# Designing a nanobody against Coenzyme PQQ synthesis D

The starting design is a 115-residue nanobody (VHH) that sits against Coenzyme PQQ synthesis D from Thermoanaerobacterium, mainly through its CDR2 loop. All structures and binding effects described here are computed, not measured.

Target, possibly one domain of the protein: MRYKKNNYVFIRKENDEEYLLYNSKKNETLLMNDIGYIIFEFAIKYENLDDIIYNVCKFTGDDIDSAKYTIKNFIDELIDKEIIIKVEKYE

Starting binder: EVQLVESGGGLVQTGDSLRLSCAASGSISGKASMAWFRQAPGKQRELVARVYSEFLLQYADFAKVRFTISRDTAKQTVYLQMSSLRPEDTAVYYCAVDQNRKTYWGQGTQVTVSS

The two are predicted to dock like this:
């Protein structure tokens, strides 16, 4: 896997459309929607950006060329907010 | 350069609803966040709500139940829907845009809630 969830970030599903993210290091609570959660889940599941984008679009039904920048930008946001971190290779 | 134009403030009664709007002129990055802050007399400016992206939001504890932030990306406009207003919500409400490690502020709009 290319990314993993930061150990001090906790995620709780509130309903079908909302997830709470709690960053215990920053004492910060954020709300993430269902599509954001899918991008997060696929980001930690797949090993590269192209596979993440492909599988998110397959799930959502979105066209890859239309959605790829949006997906990439959100992955960058997850990194910037320390929700996910890059995994050094462990092959 | 980013310029922010707020609207929708005014005098309302306890229990009323009010919708604030803030339109940004100039170029806004897709990575920019937009937020509402407020400042009551004698108090420090405080976050009300922020939109980081279409996927990620933040609310202050006092705002989560009664206020809703949303953004129209095509219009570069952020909204704050306020319901069940109370006298303690009386404040100047400020729009903010964060991009490129800079914060741009609007001039503020007064919201006054009478009993």
């Amino acid at each position: 896997m290319r990314y993993k969830k930061n150990n001090y970030v906790f995620i709780r599903k509130e309903n079908d459309e909302e997830y709470l993210l709690y960053n215990s290091k920053k004492n910060e609570t954020l709300l993430m929607n269902d599509i954001g959660y899918i991008i997060f889940e696929f980001a930690i599941k797949y090993e590269n950006l192209d596979d993440i984008i492909y599988n998110v679009c397959k799930f959502t039904g979105d066209d890859i060329d239309s959605a790829k920048y949006t997906i990439k930008n959100f992955i960058d946001e997850l990194i910037d907010k320390e929700i996910i971190i890059k995994v050094e290779k462990y092959e | 350069e980013v310029q922010l134009v707020e609207s929708g403030g005014g005098l309302v009664q306890t229990g009323d609803s009010l919708r604030l709007s803030c339109a940004a002129s100039g170029s806004i990055s897709g990575k920019a966040s937009m937020a509402w802050f407020r400042q009551a007399p004698g108090k420090q400016r405080e976050l009300v709500a922020r939109v980081y992206s279409e996927f990620l939001l933040q609310y202050a504890d006092f705002a989560k139940v009664r206020f809703t932030i949303s953004r129209d990306t095509a219009k570069q406009t952020v909204y704050l829907q306020m319901s069940s207003l109370r006298p303690e919500d009386t404040a100047v409400y400020y729009c903010a845009v964060d991009q490129n490690r800079k914060t741009y502020w609007g001039q503020g709009t007064q919201v006054t809630v009478s009993s």

Residues are numbered sequentially along each chain, not by an antibody scheme. The binder's Phe55 and Leu57 form backbone-to-backbone hydrogen bonds with the target's strand residues Asn33 and Leu31, respectively, while binder Phe55 and Leu56 lay their side chains between that strand and the target's helices. In CDR1, binder Lys31 touches target Asn73 and forms a salt bridge with target Asp76.

Every replacement is in the binder. Each variant is compared with the baseline, the best design so far.

## CDR2 along the target's strand and helices

What does Tyr59Phe, at the end of CDR2, do? It comes out ahead in the prediction and becomes the baseline. Both rings rest against target Leu31. Losing the hydroxyl may suit this nonpolar neighbor, though the unchanged contact does not itself explain the gain.

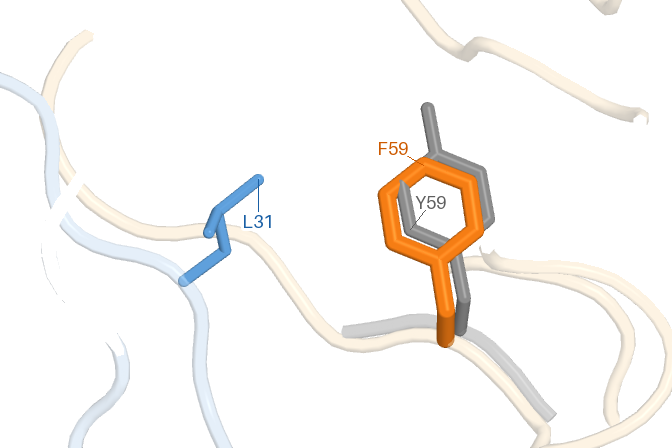
Tyr59Phe beside target Leu31, with the old side chain gray, the new one orange and the target's residues blue. Only one of the repeated predictions is pictured each time, with dashes for its possible hydrogen bonds; the description keeps to bonds found in a majority of the models.

How does Leu57Ala fare together with Asn100Gly in CDR3? The predicted effect is strongly negative. Binder Leu57 hydrogen-bonds to target Leu31 and binder Asn100 has no steady contact, but the variant cannot be placed reliably on the target. Alanine keeps the backbone groups, so lost side-chain bulk may matter, although the glycine could also contribute.

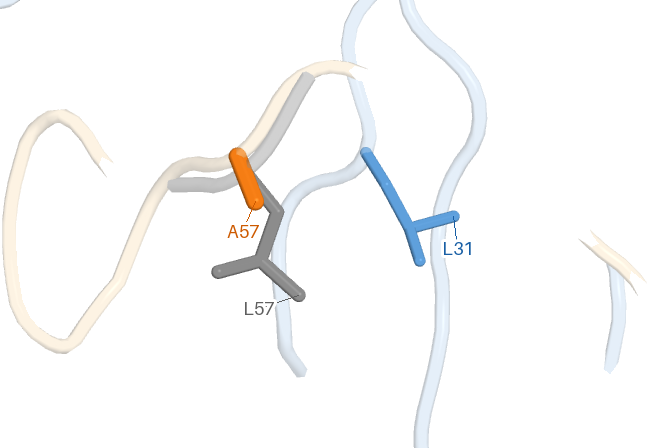
Leu57Ala next to target Leu31.

What happens with Phe55Tyr? It falls far behind in the prediction, with no dependable binding position. The phenylalanine sits among target Asn33, Ile35, Gly36, Ile39, Thr70 and Phe74. This largely nonpolar pocket probably lacks either room or a hydrogen-bond partner for an added hydroxyl.

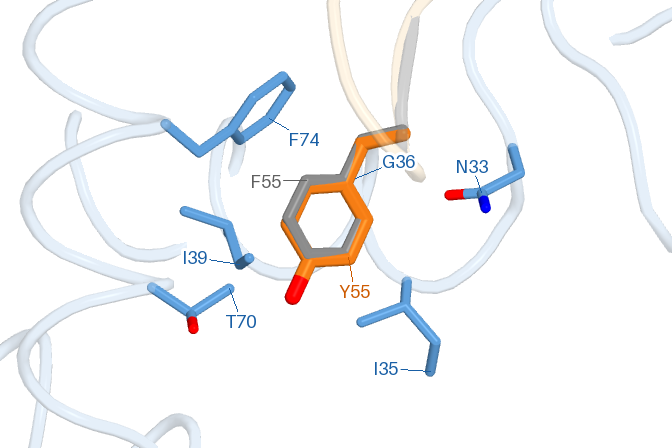
Phe55Tyr among target Asn33, Ile35, Gly36, Ile39, Thr70 and Phe74.

What about Ser53Arg with Phe59Leu? The predicted effect is large and negative, and the fit becomes uncertain. Binder Ser53 hydrogen-bonds to target Glu77, and binder Phe59 touches target Leu31. Arginine could complement the glutamate's charge but may be too long here, while leucine gives up a flat ring. Either could be responsible.

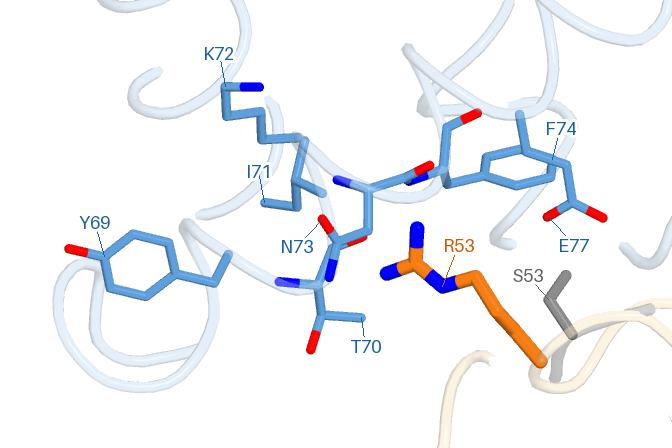
Ser53Arg, laid onto the earlier design's pose, near target Thr70, Asn73, Phe74 and Glu77.

How does Leu57Val compare? It lands far behind in the prediction. The baseline's backbone bond to target Leu31 gives way to an unresolved interface. Valine is hydrophobic too, but it is shorter and branches next to the backbone, so reach or shape probably matters.

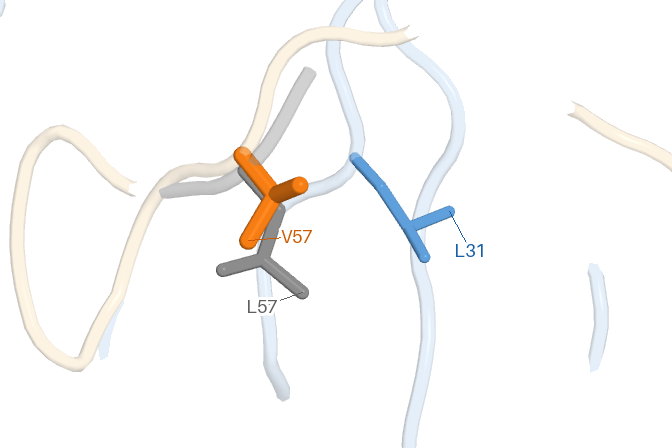
Leu57Val next to target Leu31.

What follows from Tyr52Asn with Glu54Asp? The predicted effect is sharply negative, and no clear binding arrangement emerges. Binder Tyr52 lies against target Leu30 and Lys81, a surface that asparagine probably covers less well. Binder Glu54 bonds to target Asn33 through the backbone, and the shorter aspartate might alter the loop's shape. Their effects cannot be separated.

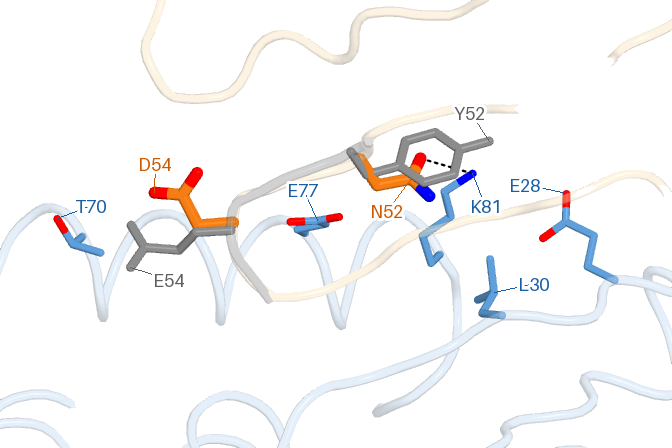
Tyr52Asn and Glu54Asp with target Glu28, Leu30, Thr70, Glu77 and Lys81.

And Phe55Gly with Leu57Thr? This variant comes out far behind in the prediction and cannot be positioned with confidence. Both original residues pair with the target's strand. Glycine presumably leaves the pocket by target Ile39 and Phe74 empty and loosens the loop, while threonine has the short, branched shape of the valine tried earlier.

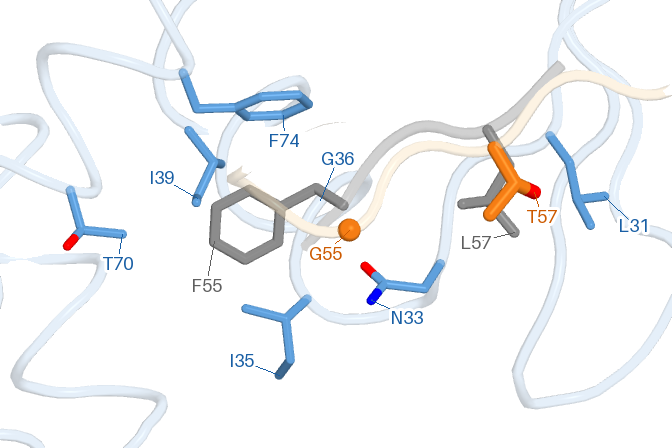
Phe55Gly and Leu57Thr, laid onto the earlier design's pose, near target Leu31, Asn33, Ile39 and Phe74.

## The CDR2 turn and neighboring CDR1

What does Ser53Ile do? Its predicted effect is strongly negative, leaving the binder's placement unclear. Isoleucine cannot make the serine's side-chain hydrogen bond to target Glu77. It also brings a branched, nonpolar group near that charge, so crowding and polarity are both plausible causes.

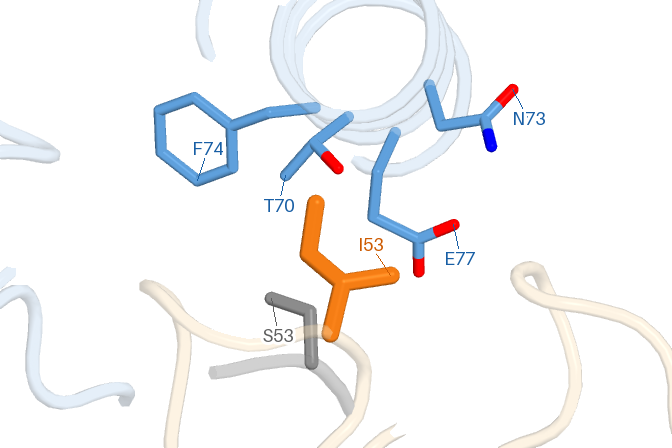
Ser53Ile near target Thr70, Asn73, Phe74 and Glu77.

How does Glu54Gly fare? It comes out behind in the prediction. Glycine keeps the backbone hydrogen bond to target Asn33, but binder Tyr52 loses contact with target Leu30. A more flexible turn may hold its neighbors less firmly in place.

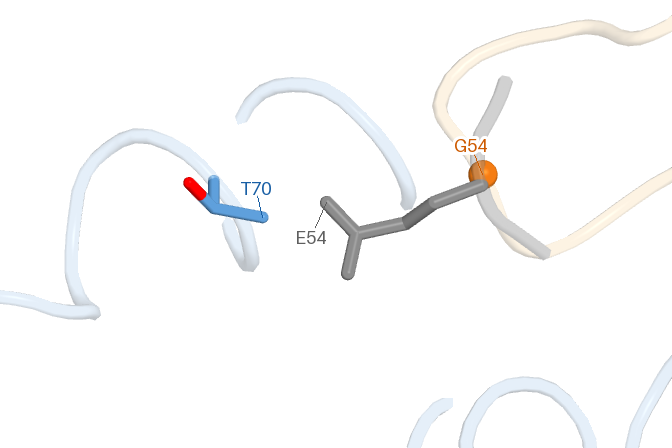
Glu54Gly near target Thr70.

What is the result of Ser53Tyr? The variant trails far behind in the prediction, without a trustworthy fit. Tyrosine has a hydroxyl, as serine does, but carries it on a large ring, probably too far out to reach target Glu77 in the same way. Together with isoleucine and arginine, this suggests limited room.

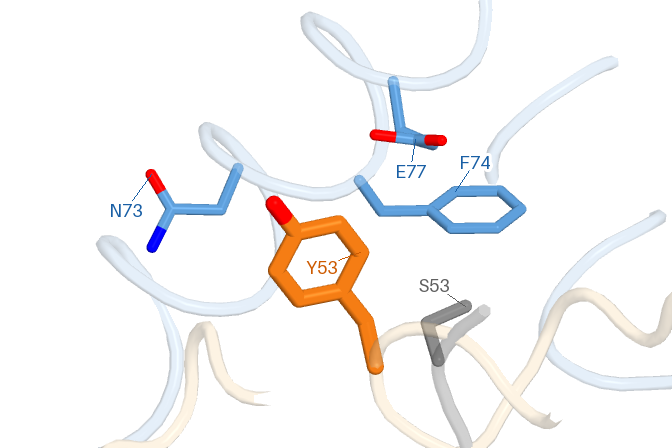
Ser53Tyr near target Asn73, Phe74 and Glu77.

What happens when Lys31Ser in CDR1 accompanies Phe55Leu? The predicted effect is heavily negative, and the interface is no longer well defined. In this baseline, binder Lys31 only grazes target Asn73, whereas binder Phe55 fills the pocket by target Ile39 and Phe74. Leucine's smaller, nonplanar shape is the likelier cause, but neither replacement is tested alone.

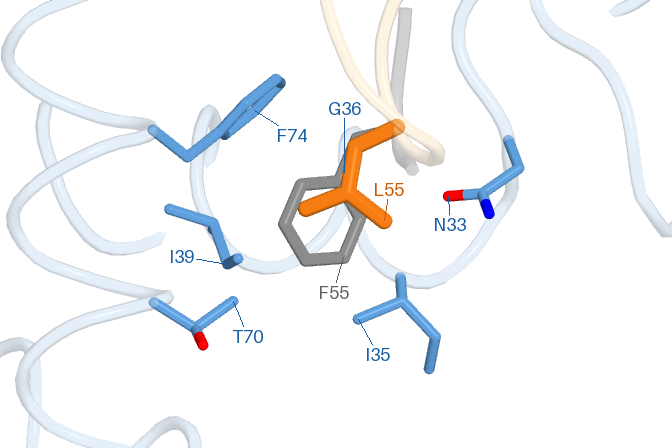
Phe55Leu among target Asn33, Ile35, Gly36, Ile39, Thr70 and Phe74.

## The surface around target Leu30

How do Tyr52Phe and Leu56Ile fare together? They come out behind in the prediction. Binder Phe52 keeps the tyrosine's contacts with target Leu30 and Lys81. Binder Ile56 still meets target Leu30, Met32 and Phe74, but loses the leucine's contacts with target Glu77 and Lys81, and binder Phe55 stops packing against target Asn33. This points toward isoleucine's different branching, without excluding a role for the missing hydroxyl.

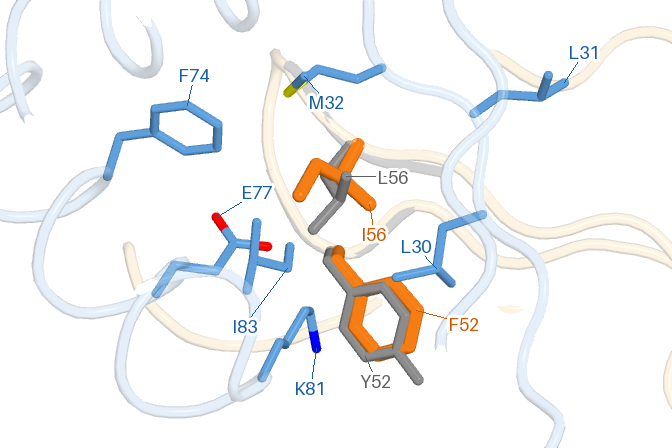
Tyr52Phe and Leu56Ile with target Leu30, Met32, Phe74, Glu77 and Lys81.

What about Tyr52Ser with Leu56Phe? The predicted effect is large and negative, with no reliable placement. Serine removes the ring that covers target Leu30 and Lys81, while phenylalanine may overfill the leucine's space by target Met32 and Phe74. Either mismatch could account for the result.

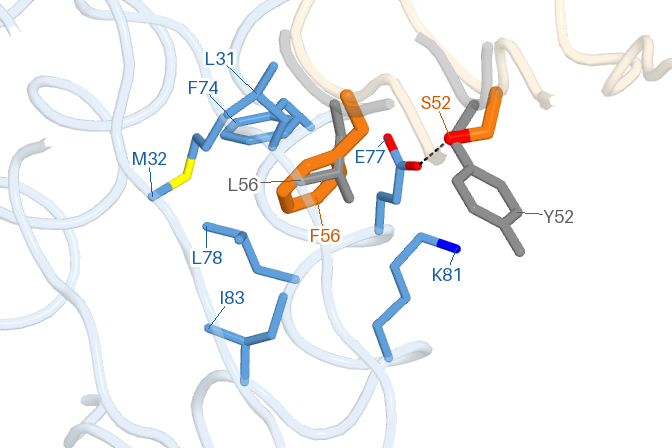
Tyr52Ser and Leu56Phe with target Met32, Phe74, Glu77 and Lys81.

What do Tyr52Thr and Phe55Ser produce? The pair finishes far behind in the prediction, and its position on the target is uncertain. Small polar groups replace both the ring on target Leu30 and the ring in the helical pocket, probably sacrificing much of the buried nonpolar surface.

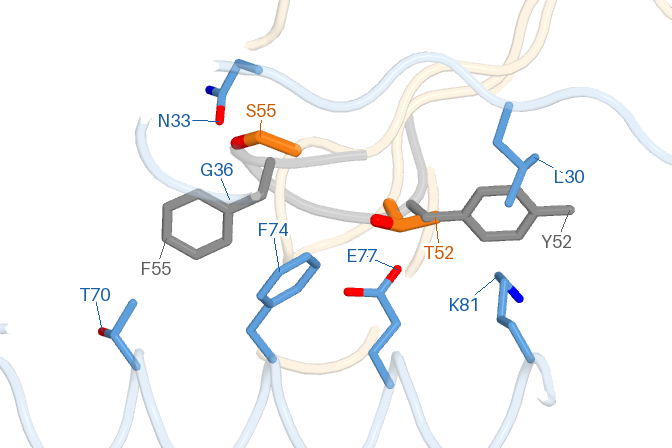
Tyr52Thr and Phe55Ser, laid onto the earlier design's pose, near target Leu30, Asn33, Phe74 and Lys81.

How does Leu56Val fare on its own? Its predicted effect is severely negative, and no convincing fit remains. Leucine spans from the target's strand at Leu30 and Met32 to its helix at Phe74, Glu77 and Lys81. Valine probably falls short, consistent with the contacts that isoleucine loses.

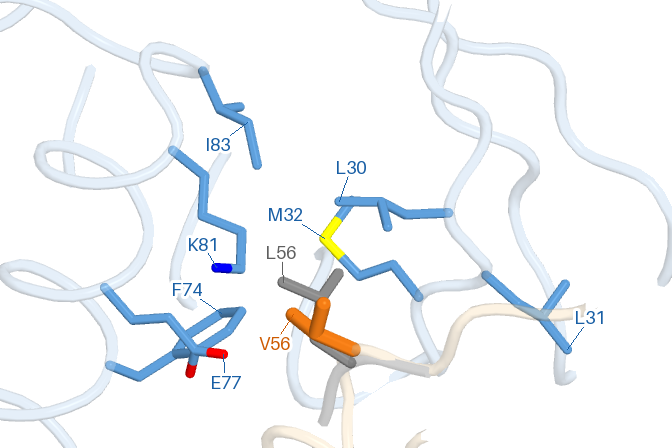
Leu56Val, laid onto the earlier design's pose, among target Leu30, Met32, Phe74, Glu77 and Lys81.

What comes of Tyr52Gln with Gln58Arg? This variant drops far behind in the prediction, with an unresolved interface. Both original side chains touch target Leu30. Glutamine lacks the tyrosine's flat face, and arginine adds length and charge beside a nonpolar residue, but their separate effects are unknown.

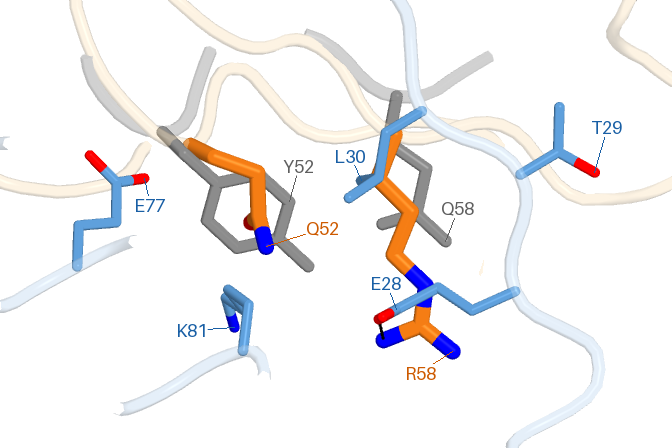
Tyr52Gln and Gln58Arg with target Glu28, Thr29, Leu30, Glu77 and Lys81.

## The strand face and the helix at target Phe74

What does Leu57Trp do? It comes out ahead in the prediction and becomes the baseline, retaining Phe59. Tryptophan keeps the backbone bond to target Leu31 and adds packing against target Glu18, Leu31, Met32 and Asn33. Its broad ring appears to cover strand surface that leucine leaves unused, which also fits the poor results of variants with smaller residues here.

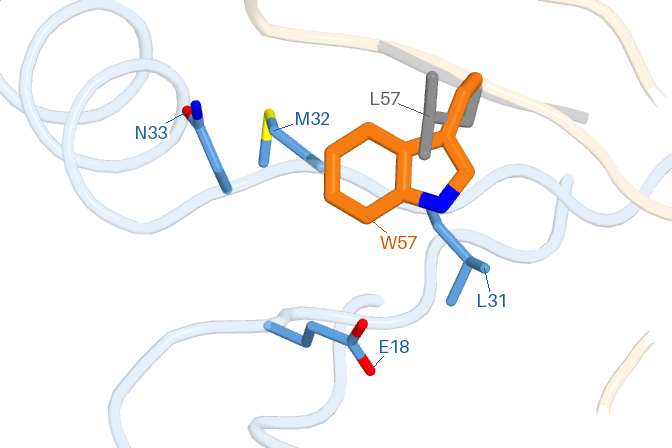
Leu57Trp beside target Glu18, Leu31, Met32 and Asn33.

How does Ser53Asn fare with Arg101Gly in CDR3? The predicted effect is positive, and both replacements are carried forward. Binder Asn53 rests against target Phe74 instead of hydrogen-bonding to target Glu77, so that bond is evidently dispensable. Binder Leu56 likewise loses target Glu77 and regains target Phe74, a contact absent from the preceding baseline. The compact amide may fit where bulkier groups do not. Binder position 101 has no steady contact before or after, but an indirect contribution remains possible.

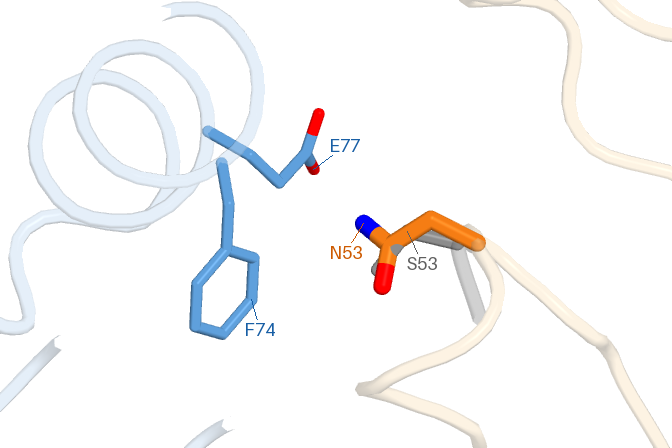
Ser53Asn beside target Phe74 and Glu77.

## What the target wants from a binder

The best design combines Ser53Asn, Leu57Trp, Tyr59Phe and Arg101Gly. It comes out far ahead of the start in the prediction, and its interface is modelled with moderate confidence.

Its sequence: EVQLVESGGGLVQTGDSLRLSCAASGSISGKASMAWFRQAPGKQRELVARVYNEFLWQFADFAKVRFTISRDTAKQTVYLQMSSLRPEDTAVYYCAVDQNGKTYWGQGTQVTVSS

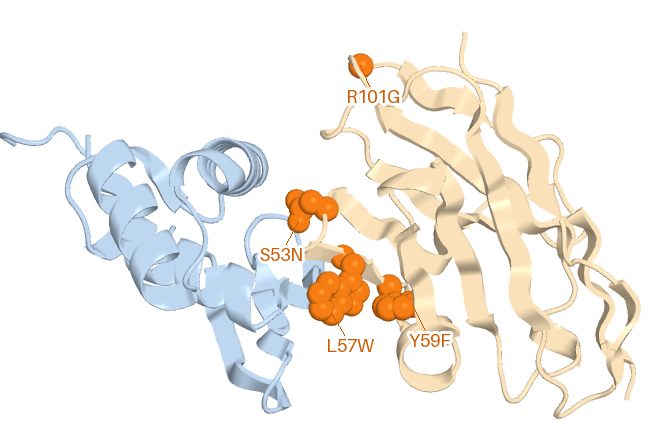
The whole final complex, with the target pale blue, the binder pale orange and side chains that differ from the start as orange spheres.

The predictions favor a CDR2 that pairs its backbone with target Leu31 and Asn33, with binder positions 55 to 57 carrying the interface. Position 55 favors phenylalanine in the pocket by target Ile35, Ile39 and Phe74. Position 56 favors leucine bridging strand and helix, and position 57 favors tryptophan across the strand face.

Around this core, the favored binder has an aromatic ring at 52, a compact polar residue at 53, and the original Glu54 and Gln58, though several of these preferences rest on paired replacements. Phenylalanine is preferred to tyrosine at 59, even though it shows no contact in the final model.

The predictions argue against an added hydroxyl at binder position 55, valine at 56 or 57, bulky groups at 53 and glycine at 54. Variants that shrink the ring at 52 or 55 also fare poorly, always alongside another replacement. Hydrophobicity alone does not seem to be enough: each side chain needs the shape and reach to match its part of the target.